# Mutating an antibody Fv against a phosphoribosyltransferase domain-containing protein

The target was a phosphoribosyltransferase domain-containing protein from the TACK group.

Target sequence: MVVDLEFISPSWDEIFDMCLEGANKIQGLGINFDMMIALSRGGLVPGRIISDLLEISDIIILNVKYYLGIGKRADKPRITEFVRTSISSKNVLVVDDVVDSGESIKATIEYLRSFNPRTLKVFTLHVKPHRIFNPDIYIKETGAWIIYPWELLECFKELEYRGFNVDQIAEQTGLKKEVLHKVKRLYEGRREKEQV

Starting Fv, numbered sequentially along each chain: VH: QVQLVQSGGGLVQPGGSLRVSCAASGFTLAKARMDWVRQAPGKGFEWVGRSRKETADFTTEYAASVRGRFTISRHTSEDLLYLELNTVKTEDTAVYFCAREVVLANAAGQLSLLLAIWGQGTMVTVSS VL: DIQMTQSPSSVSASVGDRVIITCRASQGIGDRLAWYQQKPGRAPRLLIYDASFLLSGVPSRFSGRGSGTEFTLTINSLQPEDFATYYCQQIHSDPYTFGGGTKVEIK

Predicted starting complex, target first:
Amino acid sequence: MVVDLEFISPSWDEIFDMCLEGANKIQGLGINFDMMIALSRGGLVPGRIISDLLEISDIIILNVKYYLGIGKRADKPRITEFVRTSISSKNVLVVDDVVDSGESIKATIEYLRSFNPRTLKVFTLHVKPHRIFNPDIYIKETGAWIIYPWELLECFKELEYRGFNVDQIAEQTGLKKEVLHKVKRLYEGRREKEQV
Amino acid sequence: QVQLVQSGGGLVQPGGSLRVSCAASGFTLAKARMDWVRQAPGKGFEWVGRSRKETADFTTEYAASVRGRFTISRHTSEDLLYLELNTVKTEDTAVYFCAREVVLANAAGQLSLLLAIWGQGTMVTVSS
Amino acid sequence: DIQMTQSPSSVSASVGDRVIITCRASQGIGDRLAWYQQKPGRAPRLLIYDASFLLSGVPSRFSGRGSGTEFTLTINSLQPEDFATYYCQQIHSDPYTFGGGTKVEIK
Repeated sequence: MVVDLEFISPSWDEIFDMCLEGANKIQGLGINFDMMIALSRGGLVPGRIISDLLEISDIIILNVKYYLGIGKRADKPRITEFVRTSISSKNVLVVDDVVDSGESIKATIEYLRSFNPRTLKVFTLHVKPHRIFNPDIYIKETGAWIIYPWELLECFKELEYRGFNVDQIAEQTGLKKEVLHKVKRLYEGRREKEQV
Repeated sequence: QVQLVQSGGGLVQPGGSLRVSCAASGFTLAKARMDWVRQAPGKGFEWVGRSRKETADFTTEYAASVRGRFTISRHTSEDLLYLELNTVKTEDTAVYFCAREVVLANAAGQLSLLLAIWGQGTMVTVSS
Repeated sequence: DIQMTQSPSSVSASVGDRVIITCRASQGIGDRLAWYQQKPGRAPRLLIYDASFLLSGVPSRFSGRGSGTEFTLTINSLQPEDFATYYCQQIHSDPYTFGGGTKVEIK
């Protein structure tokens, strides 16, 4: 049976509400978290909000691609030691925006657990139904194509590449045409300069 | 479970009017892009028009061959889609299908809008 | 408007035959092509989208290929239920337009 792909585009207010619900659930775990790891880039915005709401000021930003063997770097042993000493025996909260397939985050969490934190808990805003990894807390499960407010240009470029025009994007997502036109003008201005 | 059941149709004189109805079940019609497509006897398909979803305020568009003569409308609380054929001509004789567009992603991650779900068709005969 | 031309207009074939249907677009449409099957008195059934991707539930004896302006639908080992008329449709730009159809008839 054919299942129509749905789009959702949470507003900034909806994102805050989800983070507030998340903070309440995380607080309900009864754990005094020493620090947070925000997974770059998707975890940056929800991580910053959760950091404020739970008063967790010690934050490490972790780029999953950098630590999972993409770019074998000479400084990898030093970076690994920094992560290990930062989280070993600590209560650690890991934040990301969504678990899609879950392969990347699963590997990341296994990597972090190898450094023996006292507690490691994972929070995301969304999870997809086909995932192979379950965060400890999430707010909503959806099969929809998610357009977060902090990635509007990236999502616009993806949809435009796939043949959608501004009218179709607005119709499918509920995003305002005015915002989409502004994003399109910004992007097209750069492309015109790069063609030279 | 998802289906479109059509009704209406029949014989109409040139210059007359007729309404074809399309009832949706298994989904919320207001959230779907809907199209009308016709097939003249022994011929292929011609796109007639579209009603956009609620996020586009149900705006409509029409093929040049019917613009100004045909009207697409909805009864959103009843999940009904209508095609009103006005000032009909003999060349409007066709089976009229309502169809729902869906967005699908192929295995390469590319998105397409497709006429994936069709009603059974309604015959409209314009004869003097 | 993008014109779609199908060939042949009809083909006579036997169960077990391999059938090839061709669709040509009046301008480049990338891989933005759909194939439909229609039996008499019935609504068309979507088989293939984006030139080569089968919908769930469509038998694997159906395959599609092509890009740009030239496309083919292939039915390997024709079955009794495959006797129908087949239509291509470009899904590249409005107005979406359809080929004239290819009727597959029993020999």

All structures and binding effects here were predicted rather than measured, and may be mistaken.

## Trial 1: heavy T55A and light S56K

Heavy Thr55, in CDR-H2, lay against target Glu171 and hydrogen-bonded to its backbone, while light Ser56, in CDR-L2, only grazed target Met1. Replacing them with alanine and lysine was computed to be neutral, so the starting design remained the baseline.

Ala55 lost the hydrogen bond and kept only a faint contact with Glu171, and Lys56 made no lasting contact. Heavy Lys53 gained packing against target Gln172, which may have offset the loss.

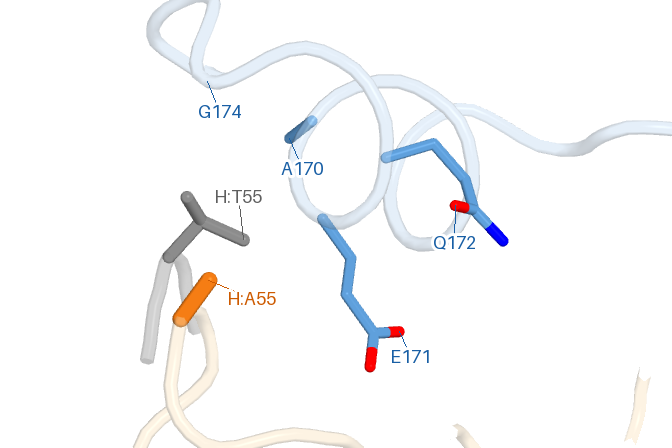
Heavy T55A near target Ala170, Glu171, Gln172 and Gly174, with the old side chain in gray, the new one in orange and target residues in blue. In every panel, a dashed line is a polar contact in that particular model; the discussion ignores those that don't recur across predictions.

## Trial 2: light S56N

Light Ser56, with its marginal contact to target Met1, was next changed alone, to asparagine. The computed effect was negligible, and the baseline stood. Asn56 did not engage the target, which suggested that this peripheral position contributed little.

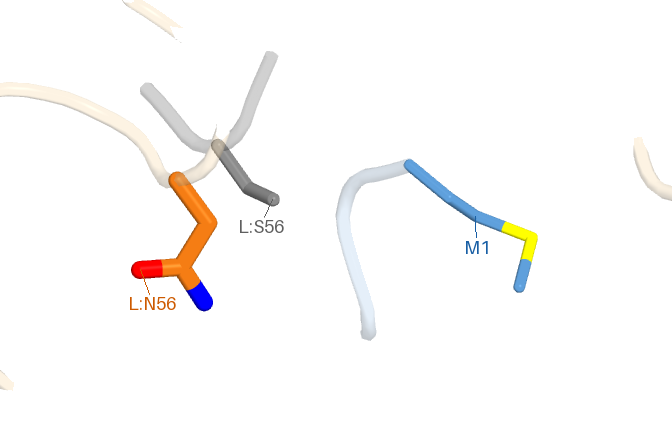
Light S56N beside target Met1.

## Trial 3: light R32N

Light Arg32, in CDR-L1, hydrogen-bonded to the backbone of target Arg162. Exchanging it for the shorter, uncharged asparagine was computed to be favorable, and this variant became the baseline.

Asn32 had no stable contact with the target, but the interface shifted elsewhere. Heavy Arg52 gained a salt bridge to target Glu171, and heavy Val103 gained packing against target Phe164 and Gln172. Meanwhile Val103 loosened from target Phe7, and heavy Leu111 from Leu5 and Phe7. Removing a positive charge near Arg162 may have relieved repulsion and let the heavy chain settle differently.

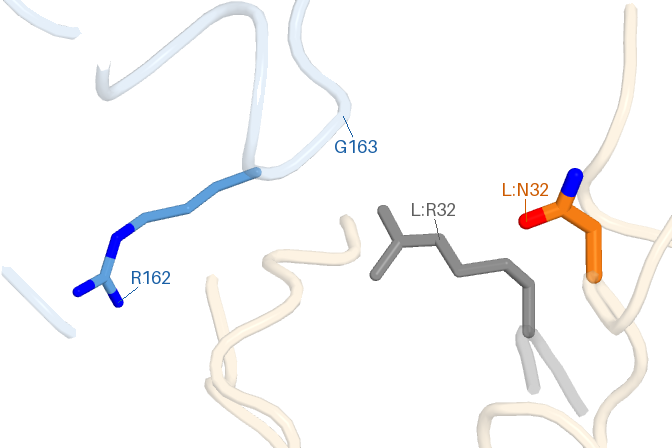
Light R32N near target Arg162 and Gly163.

## Trial 4: heavy A56K

Heavy Ala56, in CDR-H2, rested against Glu171 on a target helix. Lysine in its place was computed to be strongly unfavorable, and the mutation was dropped.

The variant could not be placed reliably on the target, so there were no new contacts to interpret. Although lysine complements glutamate in charge, a site that fitted a methyl group may have lacked room for a long side chain.

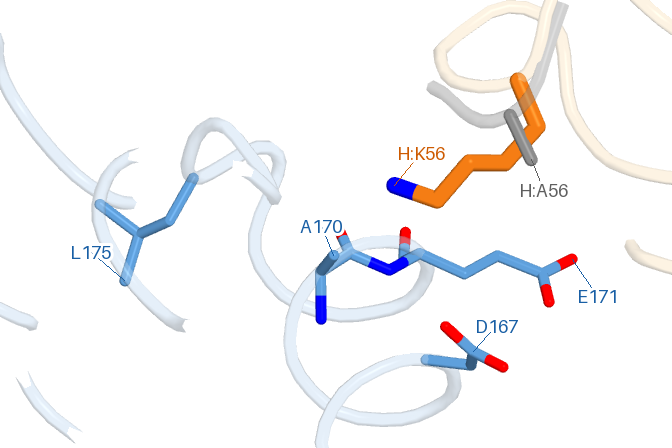
Heavy A56K, laid onto the baseline's pose, with target Asp167, Ala170, Glu171 and Leu175.

## Trial 5: heavy Q110M and L114Q

Both mutations fell in CDR-H3. Heavy Gln110 lay along target Arg162 and hydrogen-bonded to the backbone of Tyr161, whereas heavy Leu114 had no persistent target contact. Together the changes were computed to be favorable, and both entered the baseline.

Met110 gave up the hydrogen bond but stayed against Arg162, Gln114 remained clear of the target, and heavy Leu111 recovered its contact with target Leu5. Methionine may have suited the hydrocarbon stretch of the arginine side chain, or Gln114 may have influenced the loop's shape. Neither was tested alone.

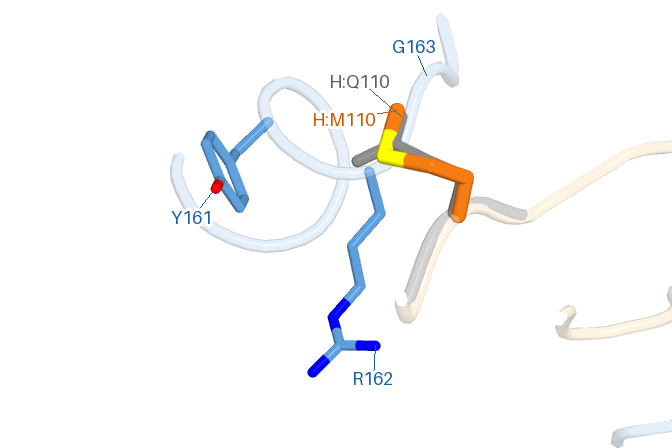
Heavy Q110M with target Tyr161, Arg162 and Gly163.

## Trial 6: heavy V103T and S112A

Heavy Val103, in CDR-H3, made backbone hydrogen bonds with target Asp4 and Leu5, and its contacts took in Leu5, Phe7, Phe164 and Gln172. Heavy Ser112, in the same loop, just brushed Phe164. This pair was computed to be highly unfavorable and was not kept.

Thr103 preserved the backbone bonds and the Leu5 contact, and hydrogen-bonded to Gln172, but it lost both phenylalanines. Threonine has nearly the shape of valine, so the likely problem was a hydroxyl in a largely nonpolar site. Ala112 still brushed Phe164, though the loss of the serine could also have mattered.

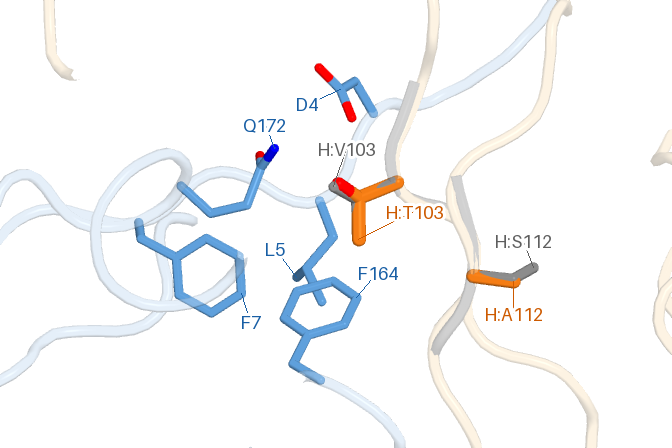
Heavy V103T and S112A among target Asp4, Leu5, Phe7, Phe164 and Gln172.

## Trial 7: heavy K53D and light S56Q

Heavy Lys53, in CDR-H2, sat against target Glu171, formed a backbone hydrogen bond with it and also hydrogen-bonded to Gln172. Light Ser56 lay at the edge, by target Met1. With aspartate and glutamine installed, the computed result was sharply unfavorable, and the baseline was retained.

No dependable binding geometry emerged. Since light position 56 had tolerated other polar residues, suspicion fell on K53D, which put a short, negative side chain beside the negative Glu171.

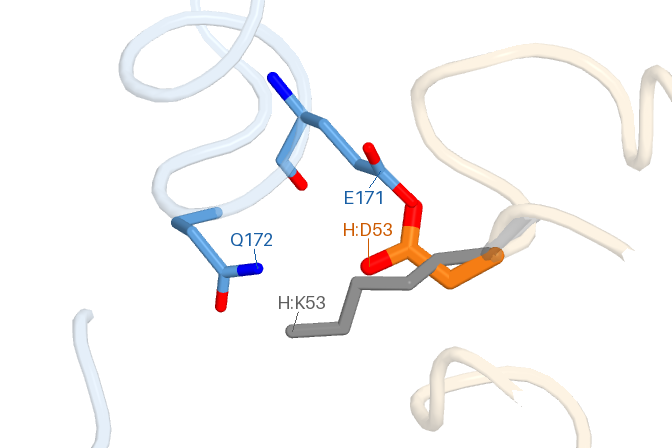
Heavy K53D, laid onto the baseline's pose, beside target Glu171 and Gln172.

## Trial 8: heavy R33D and light L55F

Heavy Arg33, in CDR-H1, lay against target Glu171 and formed a salt bridge with it. Light Leu55, in CDR-L2, contacted target Val2. The two mutations were computed to be very unfavorable, so neither was carried forward.

The modelled complex became too uncertain to read. Reversing the charge at heavy position 33 would plausibly have turned attraction to Glu171 into repulsion, but a cost from the bulkier Phe55 could not be excluded.

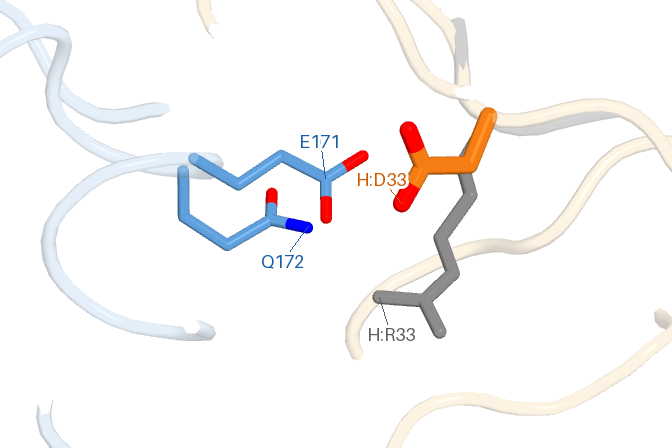
Heavy R33D, laid onto the baseline's pose, near target Glu171 and Gln172.

## Trial 9: heavy A56N and light L55I

Heavy Ala56, next to target Glu171, became asparagine, and light Leu55, next to target Val2, became isoleucine. The combination was computed to be unfavorable and was set aside.

Both new residues kept those contacts, but heavy Lys53 lost its backbone hydrogen bond to Glu171. As with lysine earlier, a larger residue at heavy position 56 may have crowded CDR-H2 against the helix, although the share due to Ile55 was unknown.

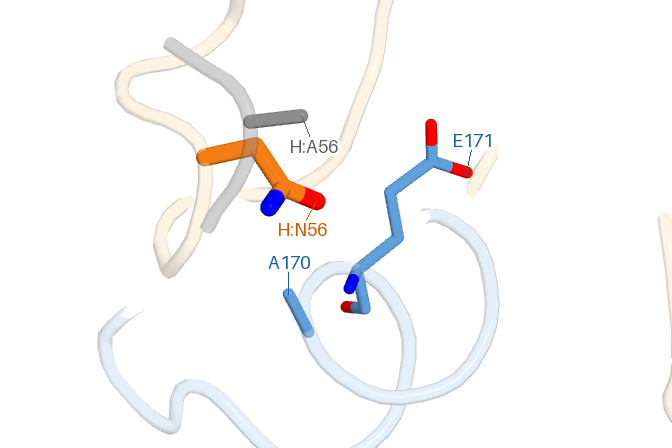
Heavy A56N against target Ala170 and Glu171.

## Trial 10: heavy R100N

Heavy Arg100, in CDR-H3, formed a salt bridge with Asp4 in the target's N-terminal loop. Asparagine here made little computed difference, and the baseline kept its arginine.

Asn100 lost the bridge and found no replacement. The ion pair therefore seemed dispensable, perhaps because pairing the charges only just repaid the cost of taking them out of water.

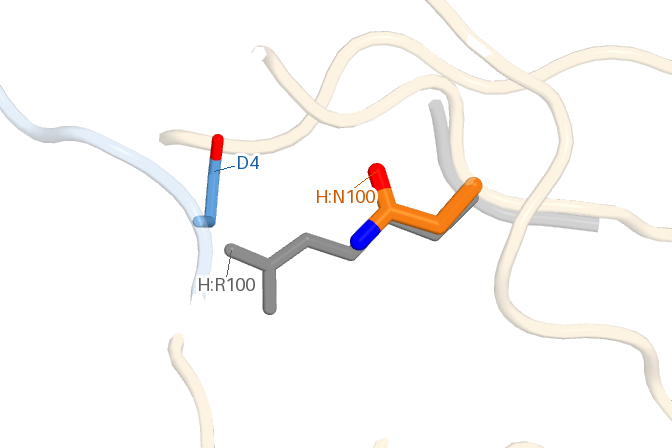
Heavy R100N near target Asp4.

## Trial 11: heavy S112G and L113E

In the baseline's CDR-H3, heavy Ser112 skimmed target Phe164, and heavy Leu113 lightly touched target Gln168 and Gln172. Glycine and glutamate at these positions were computed to be unfavorable, leaving the baseline unchanged.

Glu113 hydrogen-bonded to both glutamines, and Gly112 remained marginally in contact with Phe164. The new bonds may not have paid for a negative charge near Glu171, or glycine may have made the loop too flexible.

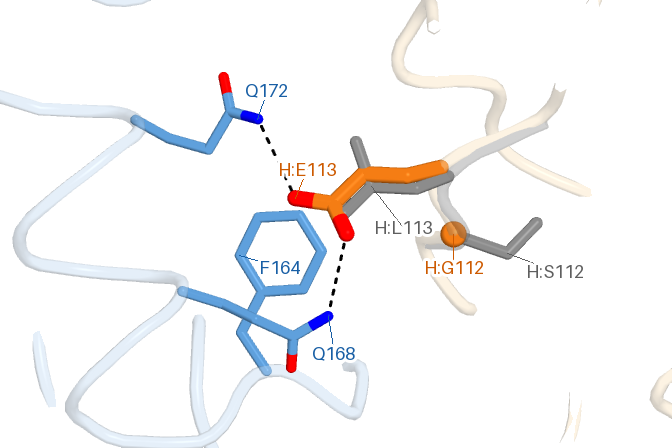
Heavy L113E and S112G with target Phe164, Gln168 and Gln172.

## Trial 12: light L55V

Light Leu55, which rested on target Val2, was shortened to valine. This was computed to be about neutral and was not adopted here. Val55 scarcely reached Val2, but heavy Leu104 gained contact with it, possibly making up the difference.

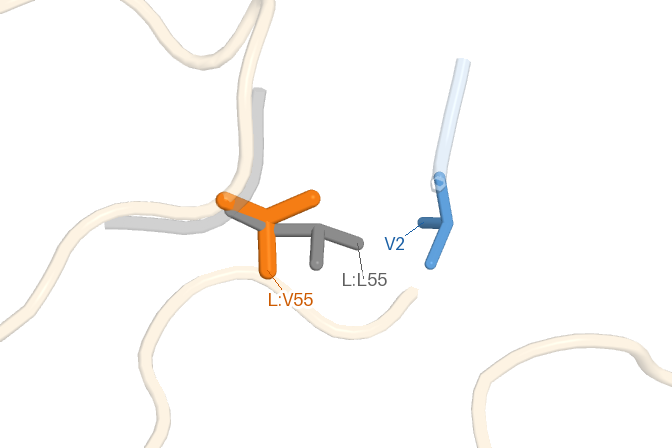
Light L55V beside target Val2.

## Trial 13: heavy R52I and L111I

Heavy Arg52, in CDR-H2, lay against target Glu171 and was salt-bridged to it. Heavy Leu111, in CDR-H3, nestled among target Leu5, Arg162 and Phe164, with a hydrogen bond between its backbone and that of Arg162. Isoleucine at both positions was computed to be severely unfavorable, and the variant was discarded.

Its position on the target was unresolved. Ile52 could not form a salt bridge, and Ile111 altered the shape of a well-packed side chain, so either could have contributed.

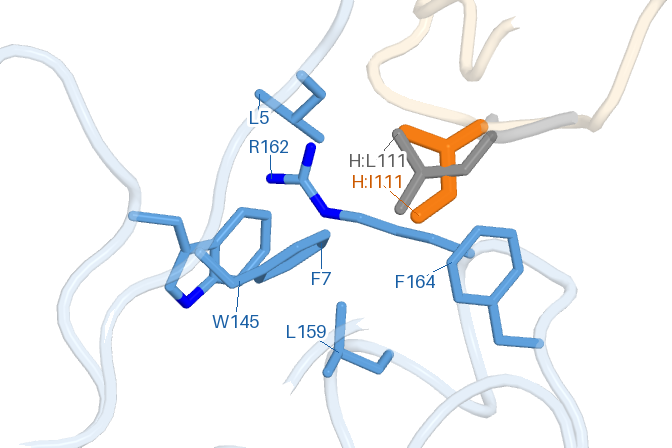
Heavy L111I with target Leu5, Phe7, Trp145, Leu159, Arg162 and Phe164.

## Trial 14: heavy L111Y

Heavy Leu111, in its site among target Leu5, Arg162 and Phe164, was changed alone to tyrosine. The computed effect was unfavorable, so leucine stayed.

Tyr111 kept those contacts and the backbone bond, and also reached target Trp145 and Leu159. The contacts thus did not explain the result. The larger ring may have fitted with strain, or its hydroxyl may have been buried without a partner.

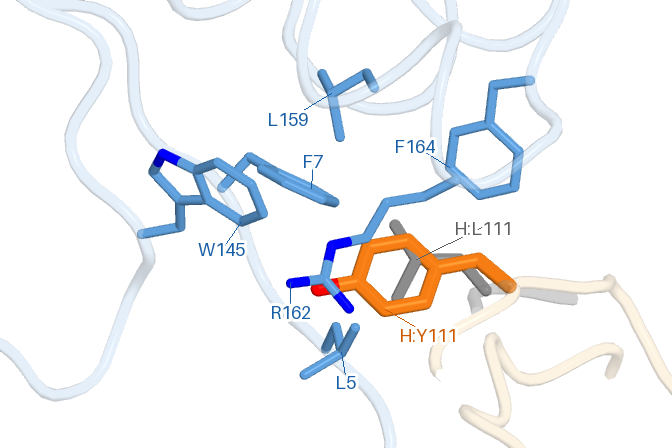
Heavy L111Y among target Leu5, Phe7, Trp145, Leu159, Arg162 and Phe164.

## Trial 15: heavy L111I and light P95L

Here isoleucine replaced heavy Leu111, the neighbor of target Leu5, Arg162 and Phe164, while leucine replaced light Pro95, a CDR-L3 residue with no regular target contact. The pair was computed to be unfavorable and went no further.

Ile111 held on to Arg162 and Phe164 but lost Leu5, and light Leu95 stayed off the target. Branching closer to the backbone may have spoiled the fit at position 111, though removing the proline could also have disturbed CDR-L3. The milder penalty than in trial 13 suggested that R52I had done much of the damage there.

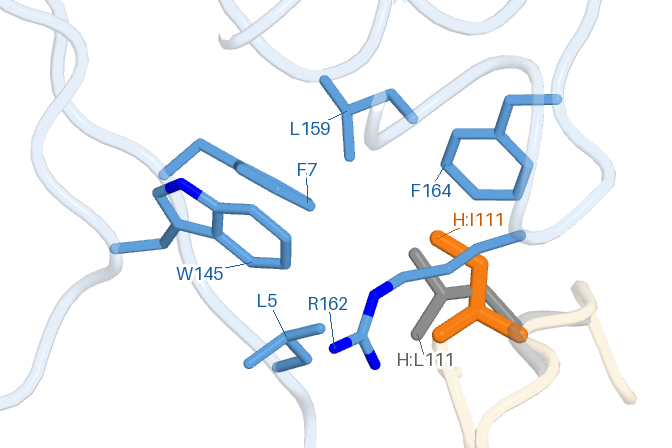
Heavy L111I near target Leu5, Phe7, Trp145, Leu159, Arg162 and Phe164.

## Trial 16: heavy A105I and light L55V

Heavy Ala105, in CDR-H3, had no sustained contact with the target, and light Leu55 lay on target Val2. Isoleucine and valine, respectively, were computed to be favorable, giving a new baseline with both mutations.

Ile105 lightly touched target Leu5 and Arg162, Val55 only grazed Val2, and heavy Leu111 lost its packing against Leu5. Because L55V alone had been neutral on the same baseline, A105I was the probable source of the gain. It may have extended the nonpolar surface or steadied the loop, but such faint contacts explained little.

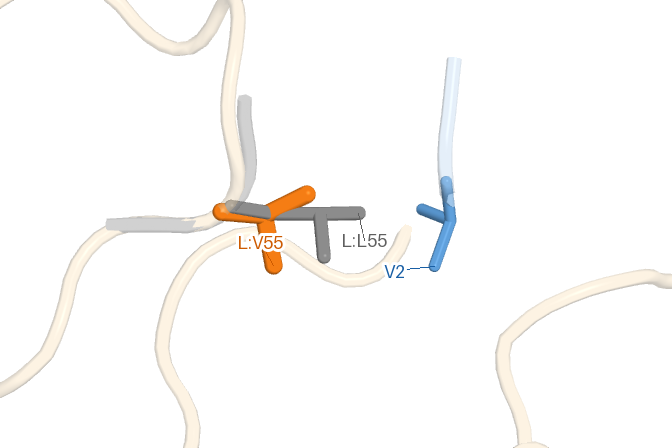
Light L55V next to target Val2.

## Trial 17: heavy S112F

Heavy Ser112, at the fringe of target Phe164, was replaced by phenylalanine. The mutation was computed to be strongly unfavorable, and the baseline held.

Phe112 still made only slight contact with Phe164, and heavy Thr55 lost its packing against target Glu171. Variants with alanine or glycine here had also fared poorly, albeit alongside other mutations. Serine may therefore have supported the shape of CDR-H3, a role that target contacts would not reveal.

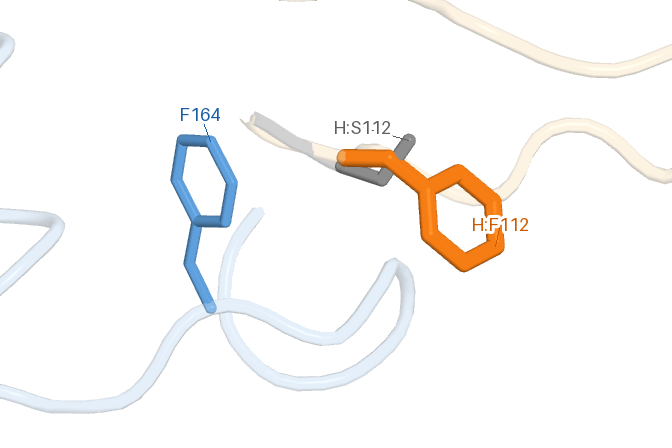
Heavy S112F near target Phe164.

## The resulting design

The best design overall came from trial 16 and carried heavy A105I, Q110M and L114Q with light R32N and L55V. It was computed to be far more favorable than the start, and its interface was predicted with confidence.

Final sequence: VH: QVQLVQSGGGLVQPGGSLRVSCAASGFTLAKARMDWVRQAPGKGFEWVGRSRKETADFTTEYAASVRGRFTISRHTSEDLLYLELNTVKTEDTAVYFCAREVVLINAAGMLSLQLAIWGQGTMVTVSS VL: DIQMTQSPSSVSASVGDRVIITCRASQGIGDNLAWYQQKPGRAPRLLIYDASFLVSGVPSRFSGRGSGTEFTLTINSLQPEDFATYYCQQIHSDPYTFGGGTKVEIK

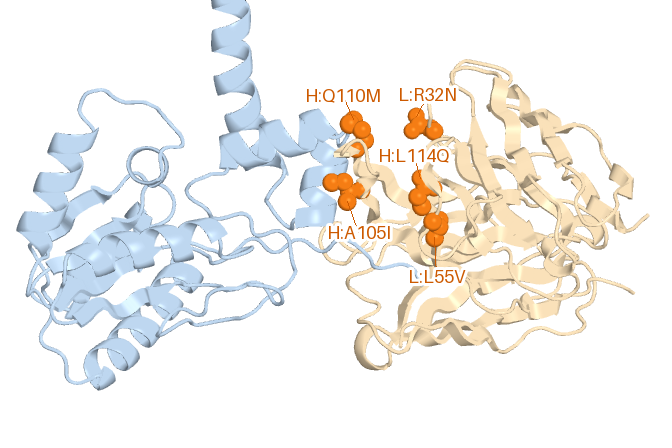
The whole final complex, with the target in pale blue, the binder in pale orange and the side chains that differ from the start as orange spheres.

## What the predictions favored against this target

The heavy chain carried the interface. Around target Glu171 and Gln172, the predictions favored positive side chains at heavy Arg33, Arg52 and Lys53, with a small alanine at heavy position 56.

At target Leu5, Arg162 and Phe164, they favored aliphatic CDR-H3 residues of the right shape. Heavy Val103 and Leu111 combined nonpolar packing with backbone hydrogen bonds, and Met110 and Ile105 accompanied further predicted gains. Heavy position 112 did best as serine, and light position 32 did better as a neutral asparagine than as arginine. Heavy Thr55, heavy Arg100 and light positions 55 and 56 tolerated at least some change.

The predictions argued against acidic residues near Glu171, larger side chains at heavy 56, a polar group at heavy 103, and aromatic rings at heavy 111 or 112, although several of these lessons rested on paired mutations. Throughout, complementary charge and shape seemed to matter more to predicted binding than simply adding contacts.